A lone tryptophan stands out in the largely helical binding site on the target, an aldolase from Acidithiobacillus. The binder is a 94-residue miniprotein. All interfaces described here are computer models, and the effects on binding are predictions made by scoring them, not measurements.

Target sequence: MSTTNLPEEGVTKFTLHWEHAAAPRQAEIATLQDWRDVLFARQLIGADPQRYGGIGFGNVSCRSPQGFLISATQTGALQTLTTAHFCTVTDWNIAGNQIHARGPQAPSSEALSHAACYAAHPDIHWVFHVHSPVLWQAAERLAIAATPLDAEYGTPAMAEAISDIVQGARLPLLLQMAGHEDGIIAAGQTAAQCGTLLLEAVQKAQLSSALRR

Starting binder sequence: SFEEDAIAFAEVMPEAIRELVMAGEAKGNNKAVKFLAQEMYKIWNRFLAAVEGTDAEEDEDEESDLTEEEQEEVREAFRKLIEEKLEEKLKKLQ

Modelled complex:
Amino acid sequence: MSTTNLPEEGVTKFTLHWEHAAAPRQAEIATLQDWRDVLFARQLIGADPQRYGGIGFGNVSCRSPQGFLISATQTGALQTLTTAHFCTVTDWNIAGNQIHARGPQAPSSEALSHAACYAAHPDIHWVFHVHSPVLWQAAERLAIAATPLDAEYGTPAMAEAISDIVQGARLPLLLQMAGHEDGIIAAGQTAAQCGTLLLEAVQKAQLSSALRR
Amino acid sequence: SFEEDAIAFAEVMPEAIRELVMAGEAKGNNKAVKFLAQEMYKIWNRFLAAVEGTDAEEDEDEESDLTEEEQEEVREAFRKLIEEKLEEKLKKLQ
Repeated sequence: MSTTNLPEEGVTKFTLHWEHAAAPRQAEIATLQDWRDVLFARQLIGADPQRYGGIGFGNVSCRSPQGFLISATQTGALQTLTTAHFCTVTDWNIAGNQIHARGPQAPSSEALSHAACYAAHPDIHWVFHVHSPVLWQAAERLAIAATPLDAEYGTPAMAEAISDIVQGARLPLLLQMAGHEDGIIAAGQTAAQCGTLLLEAVQKAQLSSALRR
Repeated sequence: SFEEDAIAFAEVMPEAIRELVMAGEAKGNNKAVKFLAQEMYKIWNRFLAAVEGTDAEEDEDEESDLTEEEQEEVREAFRKLIEEKLEEKLKKLQ
């Protein structure tokens, strides 16, 4: 049996076809930057030396004319991202485990999960992936849709499971990535929908835990 | 009861946040949105500590691009909205 039940945060498992290109303009990333700052301040994006080997976690994206803009790989620990920390995913093949991207850095290792949201639901314009132990542990109690436990981080199985949940769903939505410890995805039509849904859900989970009944 | 009051607050606070965040976002006022998130974090932590019966130290104030006058306007708008929603919610429970 494998001992790899520990999170594999930061490990890219898809085949990446990356073209080095200029960073996006500040105006294109300003809203992602600001909401990411909010999530970082609340430890929903970041790094924790006690978890995942200290590897940074969390990534944000939004739809663009060429596909979607996403935070770059290995940026979770940075307090604030700049234009140099974003790239554009221009094409993907979930079954083929492939991502095509352009930008100054490679896309997040979880880019395939974001692609699954955008491909499955045309009204999704924003996808935020965070880590929240309290929310993840409370997901069933809070009736949050979950991927199968055996759908692993950064794999086509996870992307397909996300597609199944997201297709036809009402927005905004949350889902628990059950096979990815602490992993939560919020998706919606506006950045504020995603951000406030995440904050509300974390608060509900905290309160539920604190009341102990 | 205290538990009913706590649940009522926990239900109205996200709604108030959404209203102010949506208004700030519609005006392109990202500074107000970030400030609201910071203030909500502080208020929620105090509330949660009270529910748990503990005394949590307040986090240090985070930097804000808003002037002190702008910060106070946002705080007052939020407080007022929360009070209105909480009063309405508690009347329904009676």

In the binder's first helix, Val21 rests on that tryptophan, target Trp35, while Arg18 pairs with target Glu200 and Glu25 hydrogen-bonds to the backbone of target Ala192. The second helix runs from target Trp35 past Arg42 to Gln203, Gln206, Leu207 and Ala210.

## Round 1: Met40Glu

Met40Glu, in the second helix, scores far above the starting design. The methionine has no consistent partner, whereas the glutamate forms a salt bridge with target Arg42 and a hydrogen bond with target Gln203. A carboxylate probably suits this spot because both neighbours donate hydrogen bonds and one is positively charged. Binder Lys34 also gains a salt bridge to target Asp34. This variant becomes the working design.

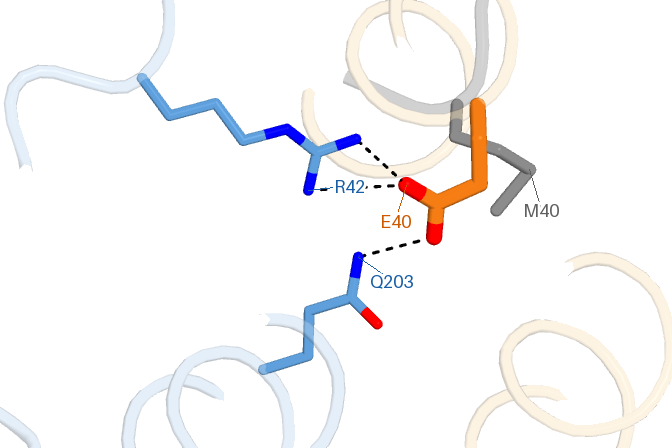
Met40Glu beside target Arg42 and Gln203, with the old side chain in gray, the new one in orange and target residues in blue. Here and below, any dashes link polar atoms that lie close in one sampled model; the discussion ignores those that don't recur across predictions.

## Round 2: Trp44His and Glu52Tyr

Together, Trp44His and Glu52Tyr score far below the working design and are discarded. Before mutation, binder Trp44 lies against target Gln203 and hydrogen-bonds to Gln206, while binder Glu52 touches target Ala210 and pairs with Arg213. The variant cannot be placed reliably on the target, so its contacts are unknown and neither second-helix mutation can be singled out.

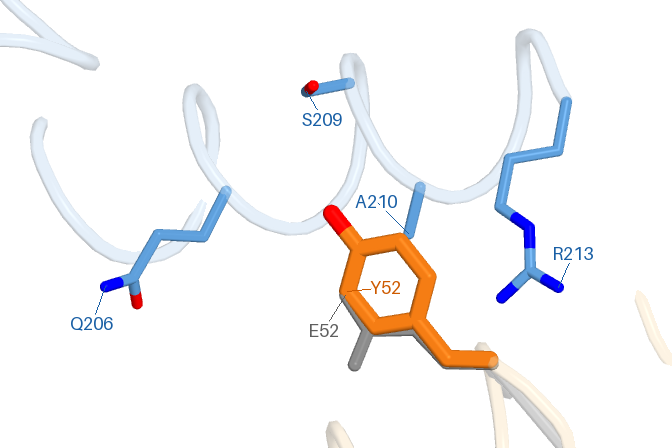
Glu52Tyr with target Gln206, Ser209, Ala210 and Arg213.

## Round 3: Tyr41Gln and Leu48Thr

The second-helix pair Tyr41Gln and Leu48Thr scores far below the working design, which is retained. Binder Tyr41 originally leans on target Arg42, and binder Leu48 on target Gln206. Smaller, polar replacements may cover these side chains less well, but there is no dependable model of the new complex to check this against.

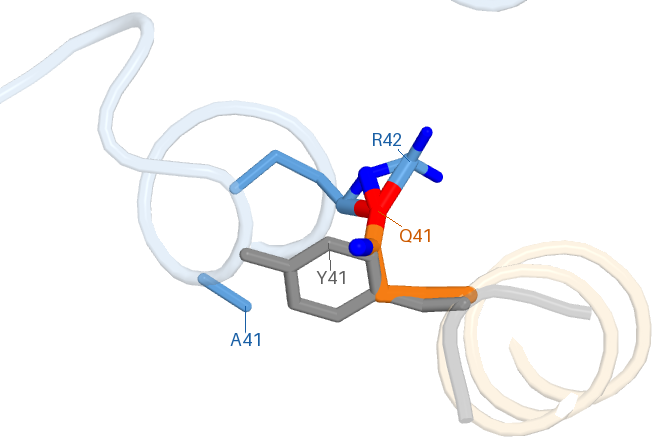
Tyr41Gln with target Ala41 and Arg42.

## Round 4: Glu25Trp and Glu52Asp

With Glu25Trp and Glu52Asp, the binder scores far below the working design, and neither is kept. Binder Glu25 hydrogen-bonds to target Thr190 and the Ala192 backbone, whereas tryptophan finds no lasting contact. Binder Arg18 also loses its salt bridge to target Glu200 and binder Val21 leaves target Ala192, although binder Asn30 picks up target Asp34. Because binder Asp52 still pairs with target Arg213, position 25 is the likelier cause.

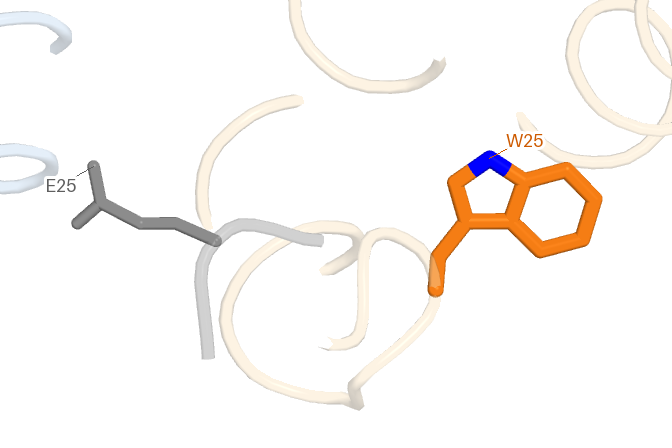
Glu25Trp with the old binder laid onto the new pose and no target residue near enough to draw.

## Round 5: Glu52Leu

Glu52Leu scores about level with the working design and is not adopted. Leucine keeps the contact with target Ala210 and lies against target Arg213 in place of the salt bridge. Either that charge pair contributes little, or nonpolar contact makes up for it.

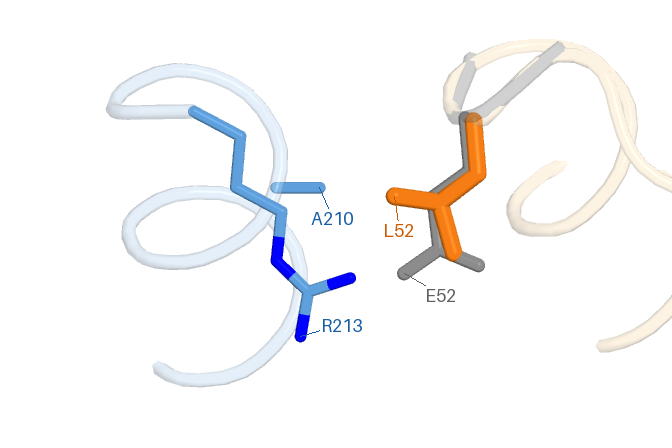
Glu52Leu with target Ala210 and Arg213.

## Round 6: Glu25Ala and Tyr41Arg

Combining Glu25Ala with Tyr41Arg gives a score far below the working design, so both are dropped. Alanine loses the hydrogen bonds to target Thr190 and Ala192 and only grazes target Asp34. Where the tyrosine met target Arg42, the arginine contacts target Ala41 and Gln43, hydrogen-bonding to the former's backbone.

The binder shifts, gaining contacts around target Asp34 but breaking the salt bridge from its Arg18 to target Glu200. Lost hydrogen bonds and a positive charge beside target Arg42 could both contribute.

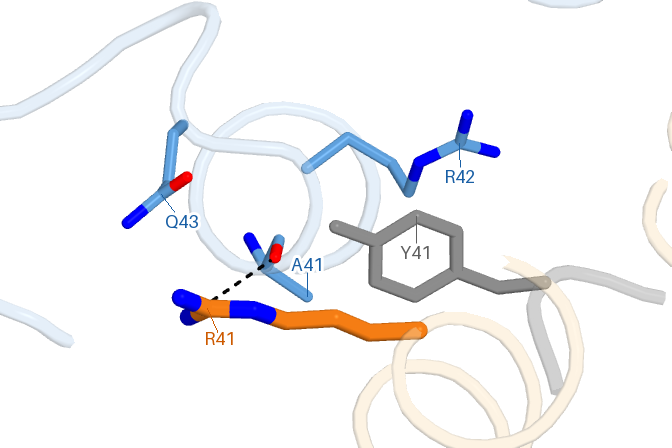
Tyr41Arg with target Ala41, Arg42 and Gln43.

## Round 7: Met13Leu, Gly24Leu and Asp59Val

The triple mutation Met13Leu, Gly24Leu and Asp59Val scores above the working design and replaces it. Binder positions 13 and 24 lie in the first helix and 59 in a loop, and none holds a contact with the target before or after. Binder Glu25 gains a hydrogen bond to target Trp35, but contacts otherwise leave the result unexplained. Leucine favors a helix more than glycine does, so a steadier first helix is one possibility.

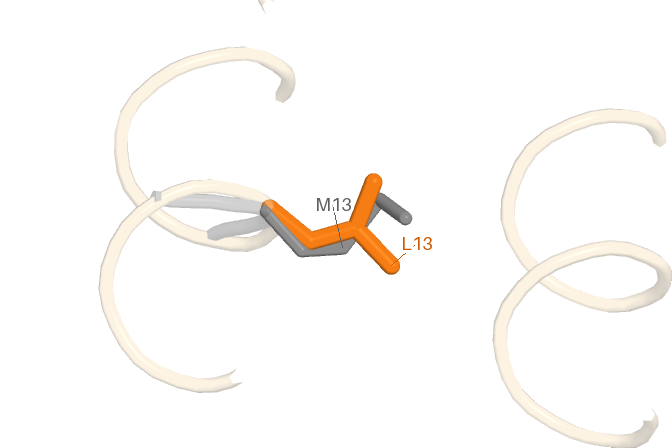
Met13Leu, with no target residue close enough to draw.

## Round 8: Glu40Asp, Trp44His and Phe47Val

Glu40Asp, Trp44His and Phe47Val jointly score below the working design and are set aside. Aspartate preserves the links to target Arg42 and Gln203, and histidine those to target Gln203 and Gln206. Valine loses the phenylalanine's contact with target Leu207, while binder Ile7 and Val51 reach target Leu211. All three replacements are smaller, so a looser fit along the second helix is plausible. Histidine at 44 evidently permits a modelled complex here, unlike in round 2.

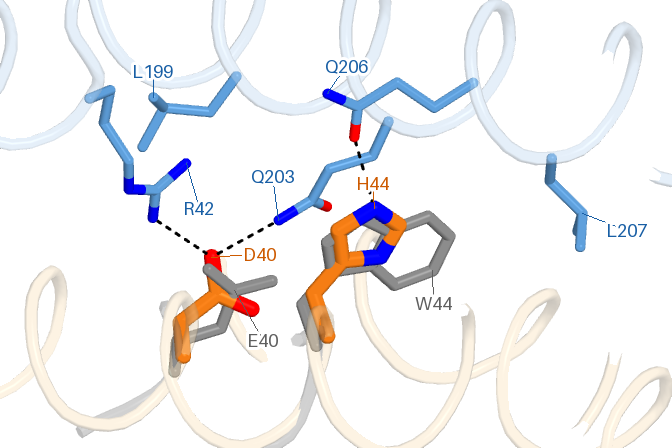
Trp44His and Glu40Asp with target Arg42, Leu199, Gln203, Gln206 and Leu207.

## Round 9: Val51Met

Val51Met leaves the score essentially unchanged, and valine stays. Valine sits against target Leu207, whereas methionine only brushes target Leu207 and Leu211. Binder Ala10 gains contact with target Leu207 as binder Phe47 loses it, suggesting that this nonpolar patch can be covered in more than one way.

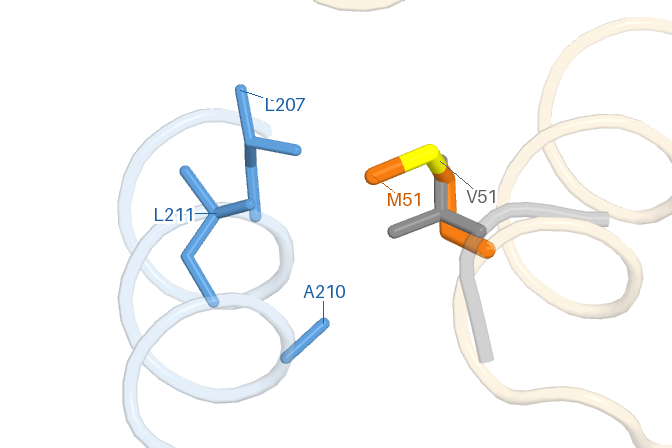
Val51Met with target Leu207, Ala210 and Leu211.

## Round 10: Glu25Phe

On its own, Glu25Phe scores below the working design and is rejected. The glutamate hydrogen-bonds to target Trp35 and the backbone of target Ala192, while phenylalanine merely skims target Thr31. Binder Val21 also loses target Ala192. That alanine lies at the start of a helix, where exposed backbone amides typically welcome a carboxylate. Phenylalanine cannot fill this role, nor can the tryptophan and alanine tried earlier, which may explain why all three variants decline.

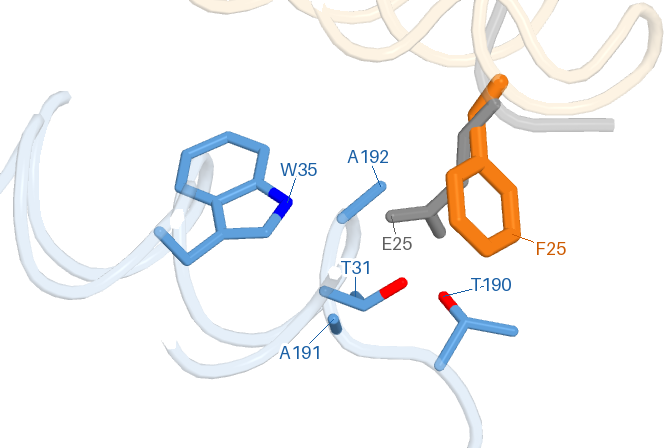
Glu25Phe with target Thr31, Trp35, Thr190, Ala191 and Ala192.

## Round 11: Arg18Ser, Val21Leu and Glu40Tyr

A variant carrying Arg18Ser, Val21Leu and Glu40Tyr scores far below the working design and goes no further. It removes the charges that pair binder Arg18 with target Glu200 and binder Glu40 with target Arg42, and enlarges the side chain facing target Trp35, Ala192 and Thr196. No trustworthy arrangement of the complex emerges. The missing salt bridges are a reasonable explanation, though the three effects cannot be separated.

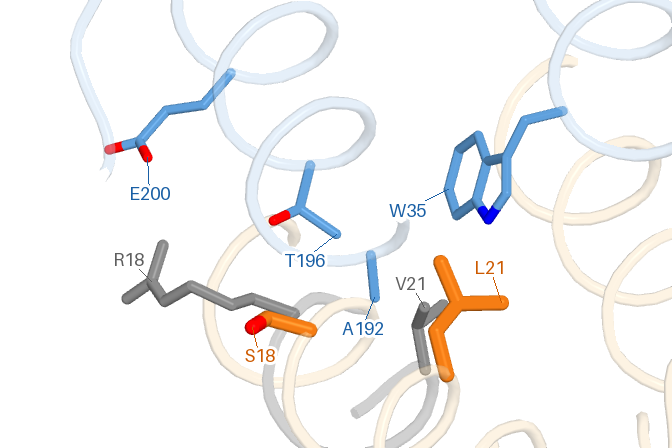
Val21Leu and Arg18Ser with target Trp35, Ala192, Thr196 and Glu200.

## Round 12: Val51Tyr, Glu52Val and Glu62Arg

Val51Tyr, Glu52Val and Glu62Arg score on a par with the working design and are not carried forward. Tyrosine extends position 51's contact from target Leu207 to Ala210 and Leu211, and binder Val52 stays on target Ala210. In the binder loop, Arg62 reaches target Ala41, where glutamate had no regular partner. Binder Phe47 loses target Leu207, which may offset these additions.

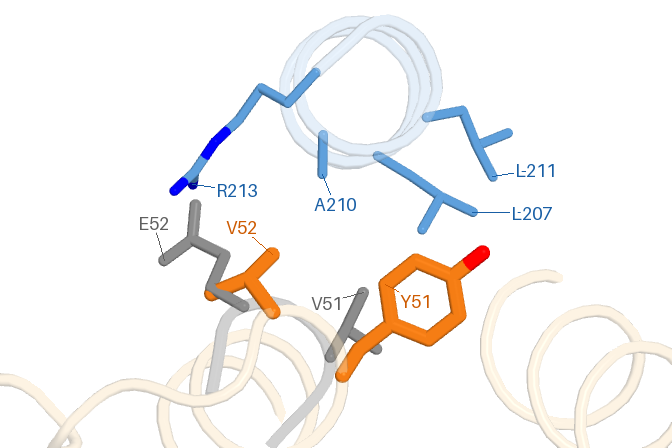
Val51Tyr and Glu52Val with target Leu207, Ala210, Leu211 and Arg213.

## Round 13: Glu40Ile and Tyr41Phe

After Glu40Ile and Tyr41Phe, the score falls below that of the working design, which stands. Phenylalanine rests on target Arg42 as tyrosine does, but isoleucine gives up the salt bridge to that arginine and scarcely reaches target Gln203. Binder Asn30 switches its hydrogen bond from target Thr31 to Asp34. In light of round 1, the lost carboxylate is the more probable cause.

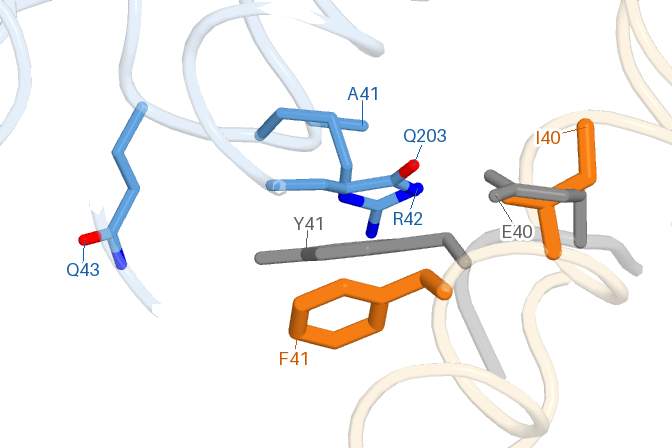
Tyr41Phe and Glu40Ile with target Ala41, Arg42, Gln43 and Gln203.

## Round 14: Ile17Phe and Val21Ala

Ile17Phe and Val21Ala, one turn apart in the first helix, score above the working design, and both are kept. Isoleucine has no stable target contact, but phenylalanine lies on target Thr196 and Leu199. Alanine gives up the valine's contact with target Trp35 and only lightly meets target Ala192 and Thr196. The smaller residue may make room for the larger, although neither is tested alone.

Binder Glu25 trades its hydrogen bond to target Trp35 for bonds to target Thr190 and the Ala191 backbone, and binder Ile7 gains target Leu211.

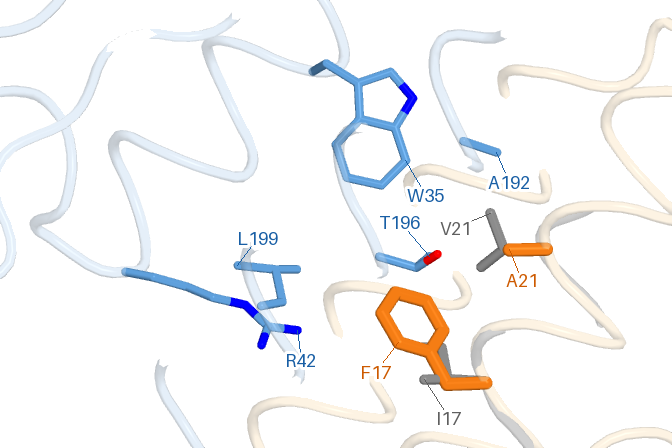
Val21Ala and Ile17Phe with target Trp35, Arg42, Ala192, Thr196 and Leu199.

## Round 15: Met22Glu and Asn45Asp

Met22Glu with Asn45Asp scores much the same as the working design, which remains in place. Binder Met22 lies against target Gln193, while glutamate makes only glancing contact with target Ala192 and Gln193. Binder position 45 has no persistent partner in either form. Both positions appear peripheral.

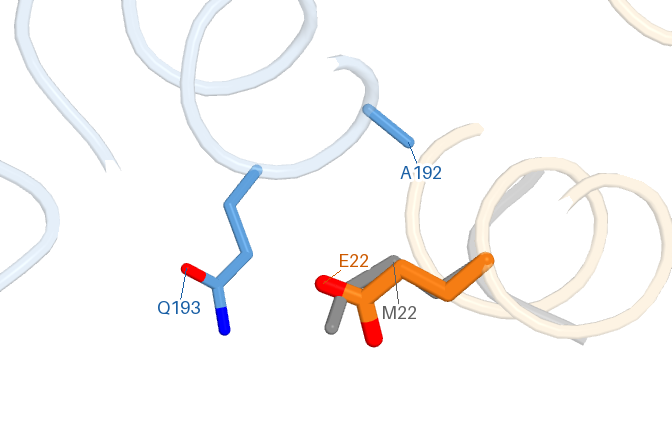
Met22Glu with target Ala192 and Gln193.

## The resulting design and the target's preferences

The best design is that of round 14, which scores far above the start and has a confidently predicted interface. It carries Met13Leu, Ile17Phe, Val21Ala, Gly24Leu, Met40Glu and Asp59Val.

Final binder sequence: SFEEDAIAFAEVLPEAFRELAMALEAKGNNKAVKFLAQEEYKIWNRFLAAVEGTDAEEVEDEESDLTEEEQEEVREAFRKLIEEKLEEKLKKLQ

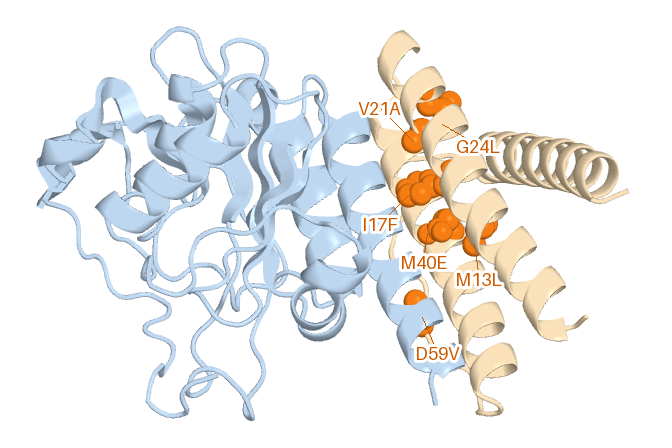
The final complex, with the target in pale blue, the binder in pale orange and side chains that differ from the start as orange spheres.

The predictions most clearly favor glutamate at two binder positions, each supported by a single mutation: 40, between target Arg42 and Gln203, and 25, beside target Thr190 and the backbone of Ala191 and Ala192. Combined mutations suggest a preference for binder Phe17 over target Thr196 and Leu199, accompanied by a small residue at 21. They also support keeping binder Arg18 opposite target Glu200, an aromatic ring at binder position 41 against target Arg42, and the bulky binder residues Trp44, Phe47 and Leu48 along target Gln203, Gln206 and Leu207. Away from the interface, binder Leu13, Leu24 and Val59 are favored as a group.

Binder positions 51 and 52 accept several side chains without predicted gain. The changes to avoid, according to the models, are nonpolar or aromatic replacements for Glu25 or Glu40, combined removal of the charges at 18 and 40, and shrinking several contact residues of the second helix at once.